Mutational analysis of a minibinder against a DUF732 domain-containing protein

The target is a DUF732 domain-containing protein from Synechococcales, possibly a single domain of it. Its site is a largely helical surface with an adjoining loop, where charged residues border a hydrophobic centre.

Target sequence: MRCLPFSILLSTSASFAQSSLLESVKRNPAEARILCAQFKSMNNNGQSALSPQAIKQLANQRNLSMNNSEILTTYVIGLHCPDVR

Starting minibinder, 70 residues: QEENLSPEERARRIRRYLVDLGRRIKEEKGSSNFPVFKEAVEFLLEELRKEAGNNKDLKELIDEIEKLLQ

The binder's first helix runs from the target's Pro82–Arg85 loop to Glu70, and its second covers the target's Leu22, Ile71, Tyr75 and Leu79. All structures and binding effects described here are computed, not measured. Each design mutates the current lead, initially the starting binder.

Design 1. Leu48 to Tyr changes a second-helix residue that only grazes the target's Gly78 and Leu79. The mutation likely favors complex formation strongly, and this design becomes the current lead. Tyr48 rests against target Gly78 and hydrogen-bonds to its backbone, which is probably accessible because glycine lacks a side chain.

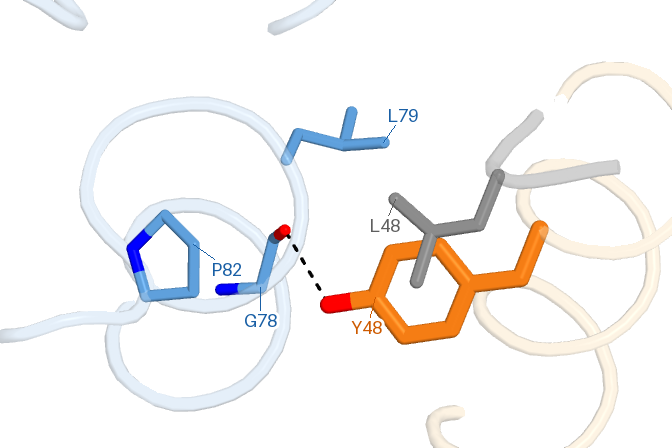
Leu48 to Tyr, with the old side chain gray, the new one orange, and target Gly78, Leu79 and Pro82 blue. The close-ups each come from a single predicted structure, whose polar contacts are dashed; some don't hold up in repeat predictions, and the text doesn't count them.

Design 2. Asp20 to Trp and Leu21 to Phe alter the first helix, where Asp20 currently has no stable partner and Leu21 brushes target Thr74. The pair is predicted to weaken binding greatly. No reliable bound arrangement emerges, perhaps because two adjacent aromatic rings cannot be accommodated.

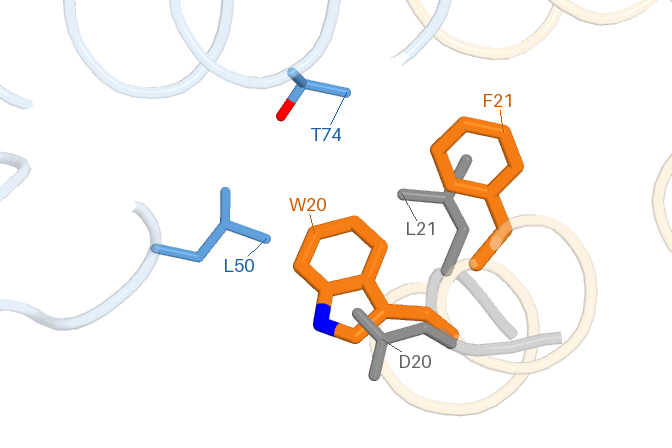
Asp20 to Trp and Leu21 to Phe, with target Leu50 and Thr74.

Design 3. Arg13 to Phe replaces a residue lying against target Pro82 and salt-bridged to Asp83, while Val36 to Ala shortens one touching target Asn67 and Ile71. The complex is likely tighter than with the current lead, and both mutations are kept. Phe13 covers target Pro82 and Asp83, Ala36 still meets Ile71, and the binder's Leu5 and Ile14 also reach the proline. Aromatic rings stack well on proline, a plausible explanation, although neither mutation is tested alone.

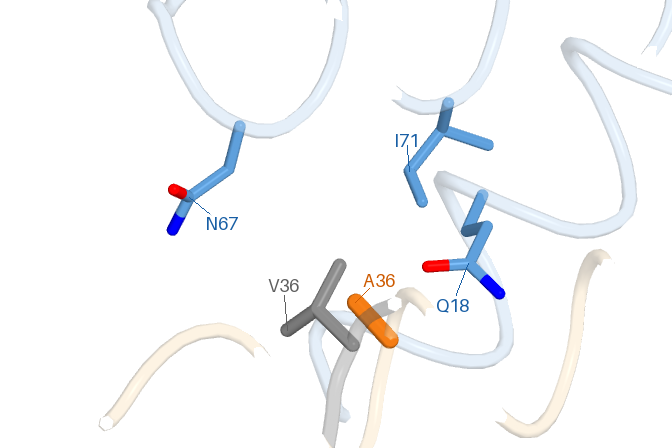
Val36 to Ala, with target Gln18, Asn67 and Ile71.

Design 4. Asn33 to Thr accompanies Phe43 to Met. Asn33 touches target Asn67 and hydrogen-bonds to Glu70; Phe43 contacts target Leu22, Glu23 and Tyr75. The pair likely leaves complex formation about the same and is not kept. Thr33 makes little contact, but Met43 retains target Leu22 and Tyr75, suggesting that another hydrophobic side chain can serve here.

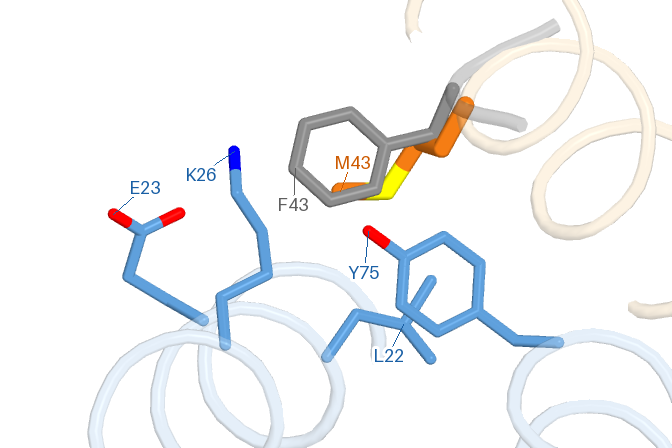
Phe43 to Met, with target Leu22, Glu23, Lys26 and Tyr75.

Design 5. Ala40 to Arg and Phe43 to Glu change the residues facing target Ile71 and target Leu22, Glu23 and Tyr75, respectively. Modelled binding weakens greatly. The binder cannot be placed with confidence, possibly because burying charges on this mostly nonpolar patch is costly.

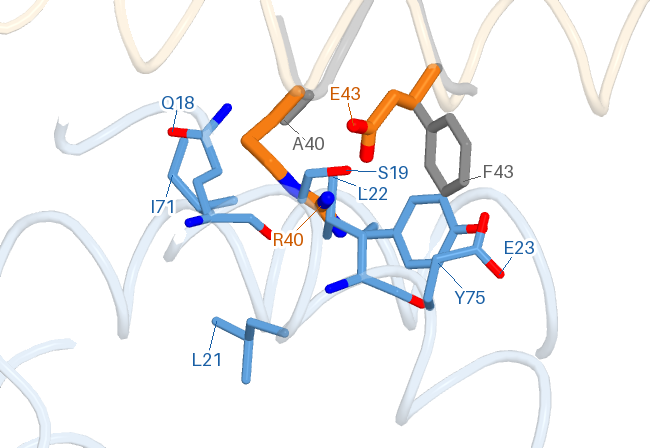
Ala40 to Arg and Phe43 to Glu, overlaid on the earlier pose, with target Leu22, Glu23, Ile71 and Tyr75.

Design 6. Glu47 to Arg changes a residue that pairs with target Lys26 and leans on Leu79. The complex is likely much looser than with the current lead. Arg47 only skims target Leu79, and the binder shifts, losing contacts elsewhere. Replacing a salt bridge with like charges is the probable cause.

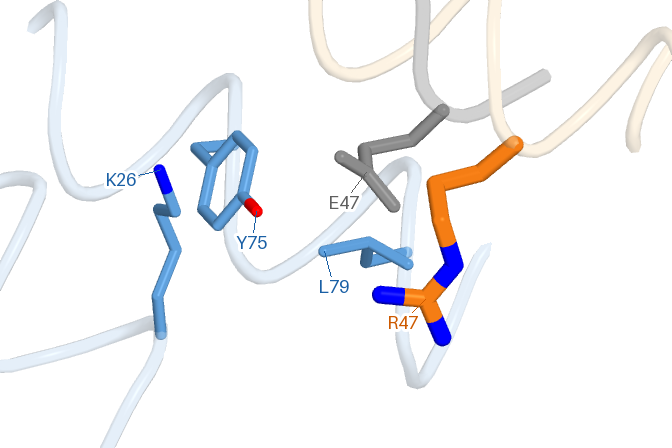
Glu47 to Arg, with target Lys26, Tyr75 and Leu79.

Design 7. Ile14 to Glu alters a contact with target Pro82, and Asn33 to Arg alters those with target Asn67 and Glu70. Together they likely disfavor complex formation. Arg33 gains a salt bridge to target Glu70 and Glu14 still meets the proline, but binder Leu5 leaves it. A carboxylate may suit this nonpolar cluster poorly.

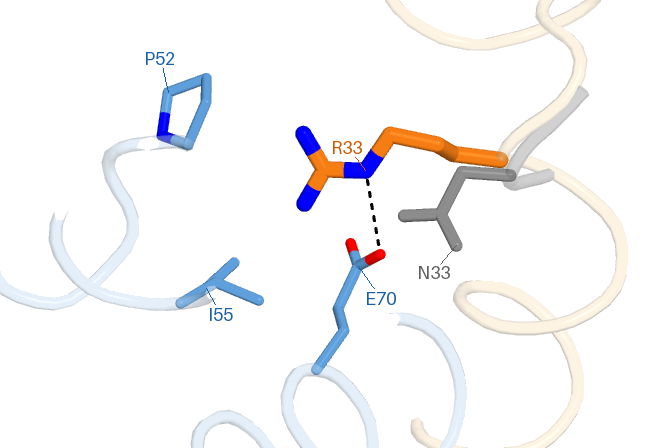
Asn33 to Arg, with the old binder overlaid on the new pose, and target Pro52, Ile55 and Glu70.

Design 8. Arg16 to Ile accompanies Ala40 to Lys. Arg16 hydrogen-bonds to the target's Asp83 backbone and lies along its Arg85; Ala40 touches target Ile71. Predicted binding weakens greatly. No dependable pose results, so the lost hydrogen bond and crowding at position 40 remain only possible causes.

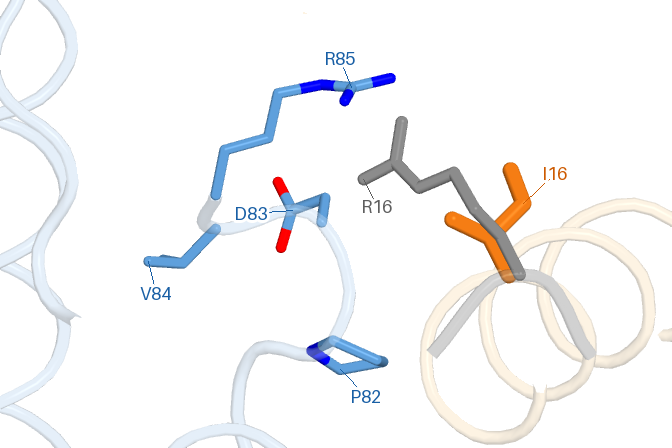
Arg16 to Ile, overlaid on the earlier pose, with target Pro82 through Arg85.

Design 9. Phe13 to Tyr and Arg16 to Ala change two residues that between them contact target Pro82, Asp83 and Arg85. The complex is likely looser than with the current lead. Tyr13 preserves the ring's contacts, whereas Ala16 has no lasting partner, which points to the missing arginine.

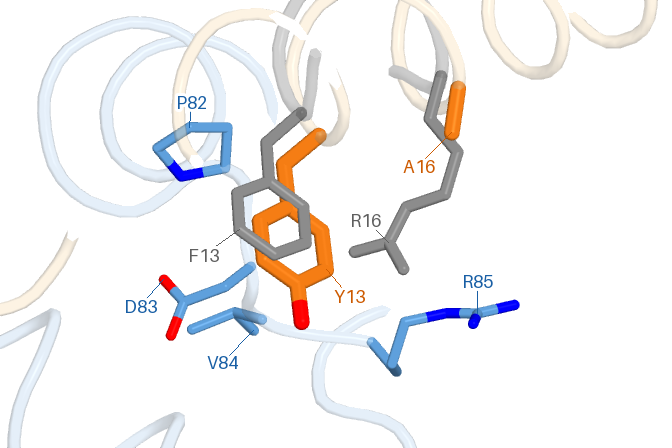
Phe13 to Tyr and Arg16 to Ala, with target Pro82 through Arg85.

Design 10. Ile14 to Leu and Ala36 to Phe replace residues touching target Pro82 and Ile71, respectively. The pair likely disfavors complex formation. Leu14 keeps its contact, and Phe36 instead meets target Ser15 and Gln18, with a backbone hydrogen bond to the latter. These contacts do not readily explain the result.

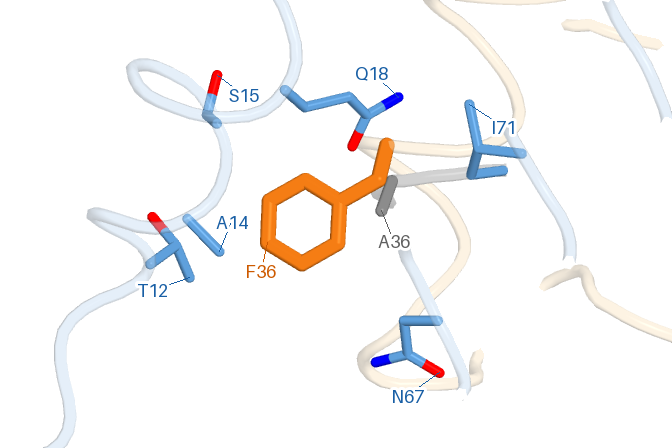
Ala36 to Phe, with target Ser15, Gln18, Asn67 and Ile71.

Design 11. Arg24 to Tyr accompanies Glu28 to Lys. Arg24 touches target Leu50, hydrogen-bonds to Thr74 and pairs with Glu70, which also lies near binder Glu28. The mutations are predicted to strengthen binding, and both enter the current lead. Tyr24 rests on target Leu50 and hydrogen-bonds to Glu70, while Lys28 takes over the salt bridge. Two complementary partners for this glutamate, with no repelling acid, may explain the gain.

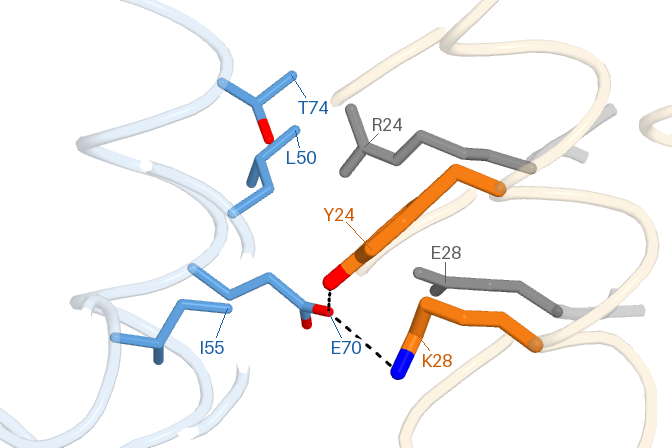
Arg24 to Tyr and Glu28 to Lys, with target Leu50, Ile55, Glu70 and Thr74.

Design 12. Phe13 to Tyr adds a hydroxyl beside target Pro82 and Asp83, and Tyr24 to Phe removes one from the ring contacting target Leu50 and Glu70. The complex is likely much looser than with the current lead. Tyr13 keeps both contacts, but Phe24 retains only target Leu50, implicating the lost hydrogen bond.

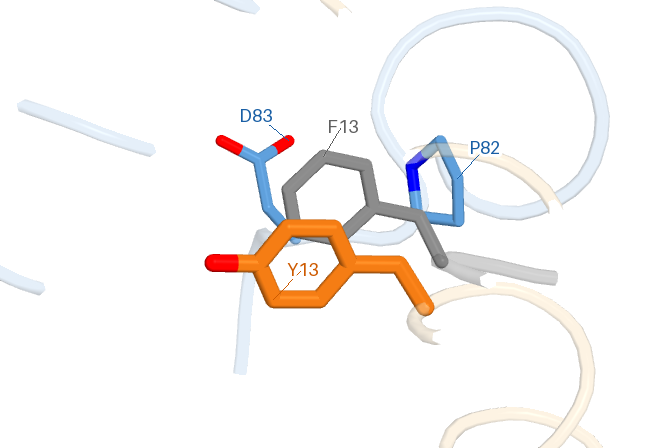
Phe13 to Tyr, with target Pro82 and Asp83.

Design 13. Asp20 to Phe replaces a residue now salt-bridged to target Arg85, and Glu39 to Lys one that skims target Ser15 and Gln18. The pair likely disfavors complex formation. Phe20 reaches target Leu50 and Lys39 finds no stable partner; the new packing may not repay the lost ion pair.

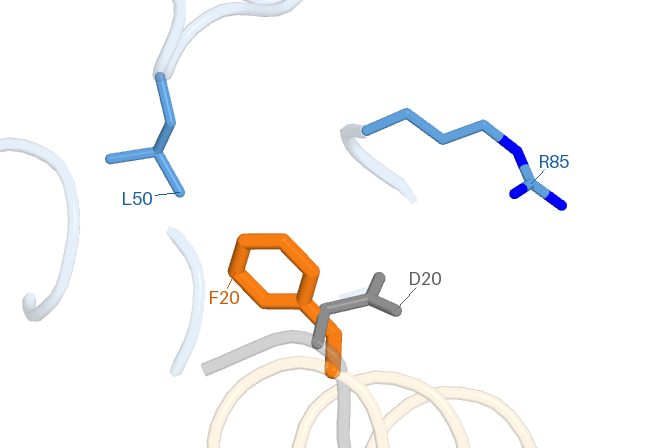
Asp20 to Phe, with target Leu50 and Arg85.

Design 14. Asn33 to Glu accompanies Ala36 to Ser. Asn33 hydrogen-bonds to target Asn67 and Glu70, and the Ala36 backbone to target Gln18. Computed binding weakens greatly. The binder's placement becomes uncertain, conceivably because Glu33 repels target Glu70.

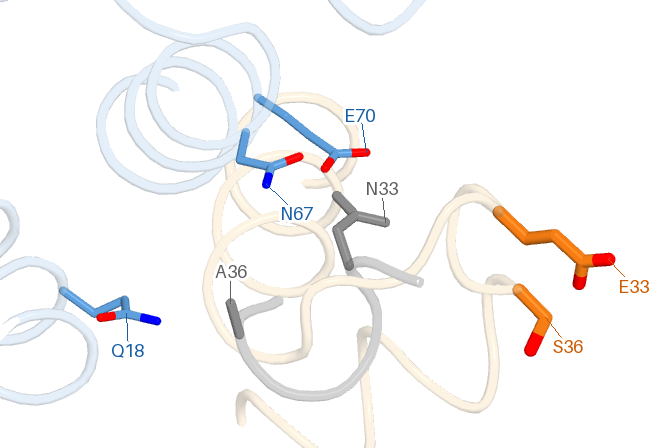
Asn33 to Glu and Ala36 to Ser, overlaid on the earlier pose, with target Gln18, Asn67 and Glu70.

Design 15. Asn33 to Gln lengthens the amide that bridges target Asn67 and Glu70. The complex is likely about as tight as with the current lead, which stands. Gln33 touches target Asn67 but makes neither hydrogen bond, suggesting that those bonds contribute little.

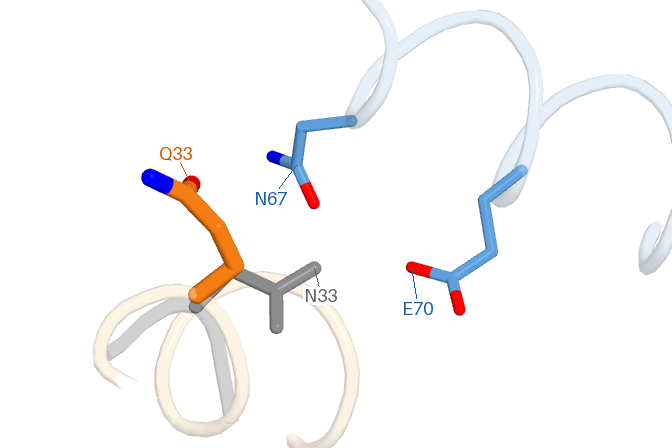
Asn33 to Gln, with target Asn67 and Glu70.

Design 16. Phe13 to Tyr, over target Pro82 and Asp83, is paired with Glu39 to Gln, in marginal contact with target Ser15 and Gln18. They likely leave complex formation essentially unaffected and are not kept. Tyr13 retains its contacts and Gln39 meets target Ser15. The apparent tolerance of Tyr13 suggests that its companion mutations caused the losses in designs 9 and 12.

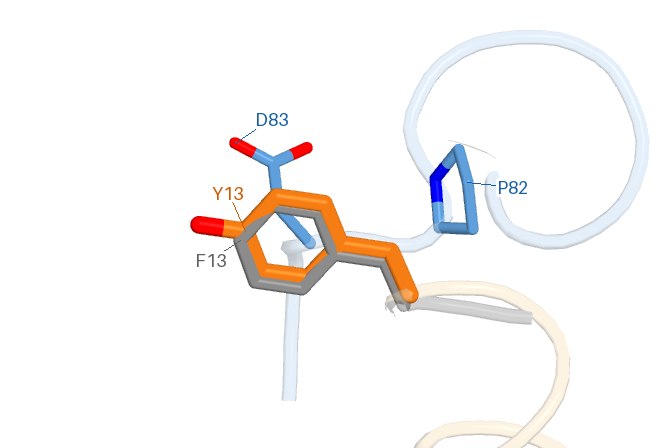
Phe13 to Tyr, with target Pro82 and Asp83.

Design 17. Asp20 to Thr changes the partner of target Arg85, and Phe37 to Ile a ring lying on target Glu70 and Thr74. Predicted binding weakens greatly. Thr20 forms no salt bridge, Ile37 keeps only target Glu70, and binder Ala40 loses its backbone hydrogen bond to target Tyr75. Either mutation could be responsible.

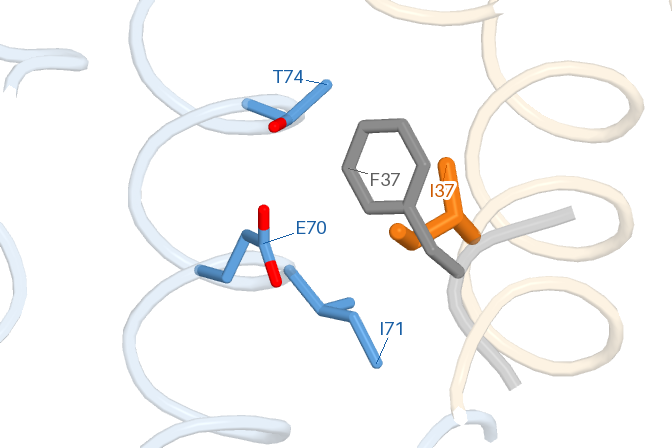
Phe37 to Ile, with target Glu70, Ile71 and Thr74.

Design 18. Gln1 to Leu changes the binder's N-terminus, which scarcely reaches target Lys40. The complex is likely no different in strength, and the current lead stands. Leu1 makes no persistent contact, as expected of a peripheral position.

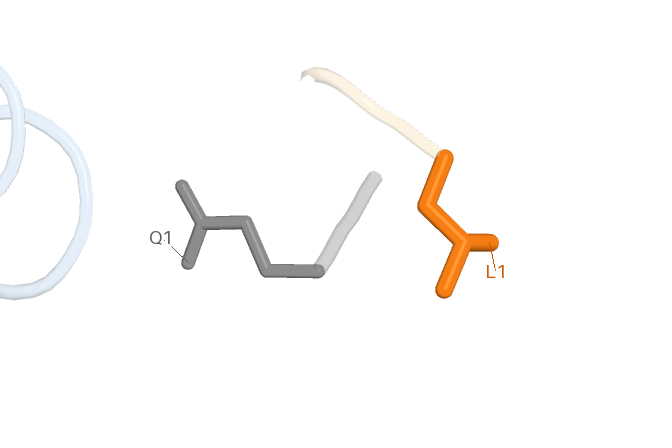
Gln1 to Leu, with the old binder overlaid on the new pose and no target residue near enough to draw.

Design 19. Glu3 to Tyr replaces a loop residue resting on target Arg33. It likely has little effect on complex formation and is not kept. Tyr3 meets target Lys40 instead, apparently exchanging one minor contact for another.

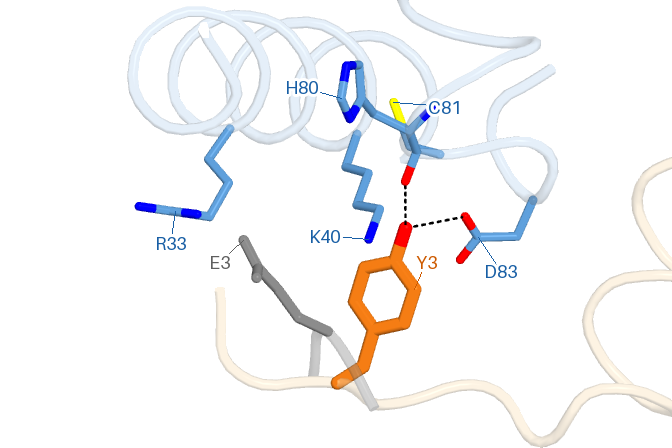
Glu3 to Tyr, with target Arg33, Lys40 and Asp83.

The best design overall is design 11, which carries Arg13 to Phe, Arg24 to Tyr, Glu28 to Lys, Val36 to Ala and Leu48 to Tyr. Its interface is modelled with confidence, and it is predicted to bind far better than the starting binder.

Final sequence: QEENLSPEERARFIRRYLVDLGRYIKEKKGSSNFPAFKEAVEFLLEEYRKEAGNNKDLKELIDEIEKLLQ

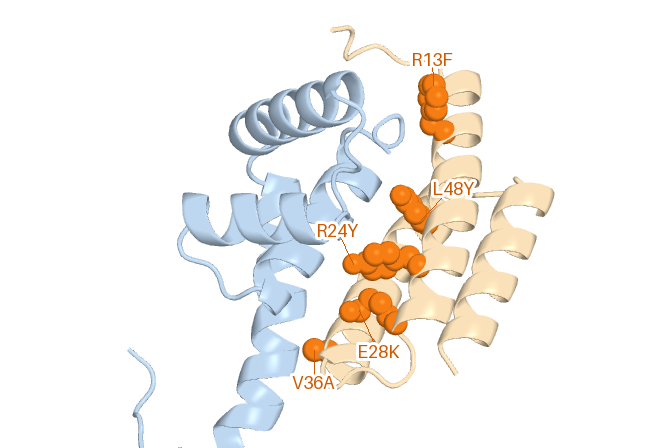
The final complex, with the target pale blue, the binder pale orange and side chains that differ from the start as orange spheres.

The predictions most clearly favor binder Tyr48, which reaches the target's Gly78 backbone, and Glu47 opposite target Lys26, since single mutations test both. Paired mutations support an aromatic ring at position 13, a nonpolar Ile14, Arg16 and an acidic Asp20 along the target's Pro82–Arg85 loop. Around target Glu70, they favor a hydrogen-bonding Tyr24, a positive Lys28, a neutral polar residue at 33 and Phe37. Small residues at 36 and 40 and a hydrophobic one at 43 appear to suit the central patch. Binder Tyr17 and Leu44 also lie in the interface but are untested, while positions 1 and 3 tolerate the changes tried. The predictions argue against reversing the charge at 47 and, less directly, against charges at 40 or 43, acids at 14 or 33, and removing the Tyr24 hydroxyl.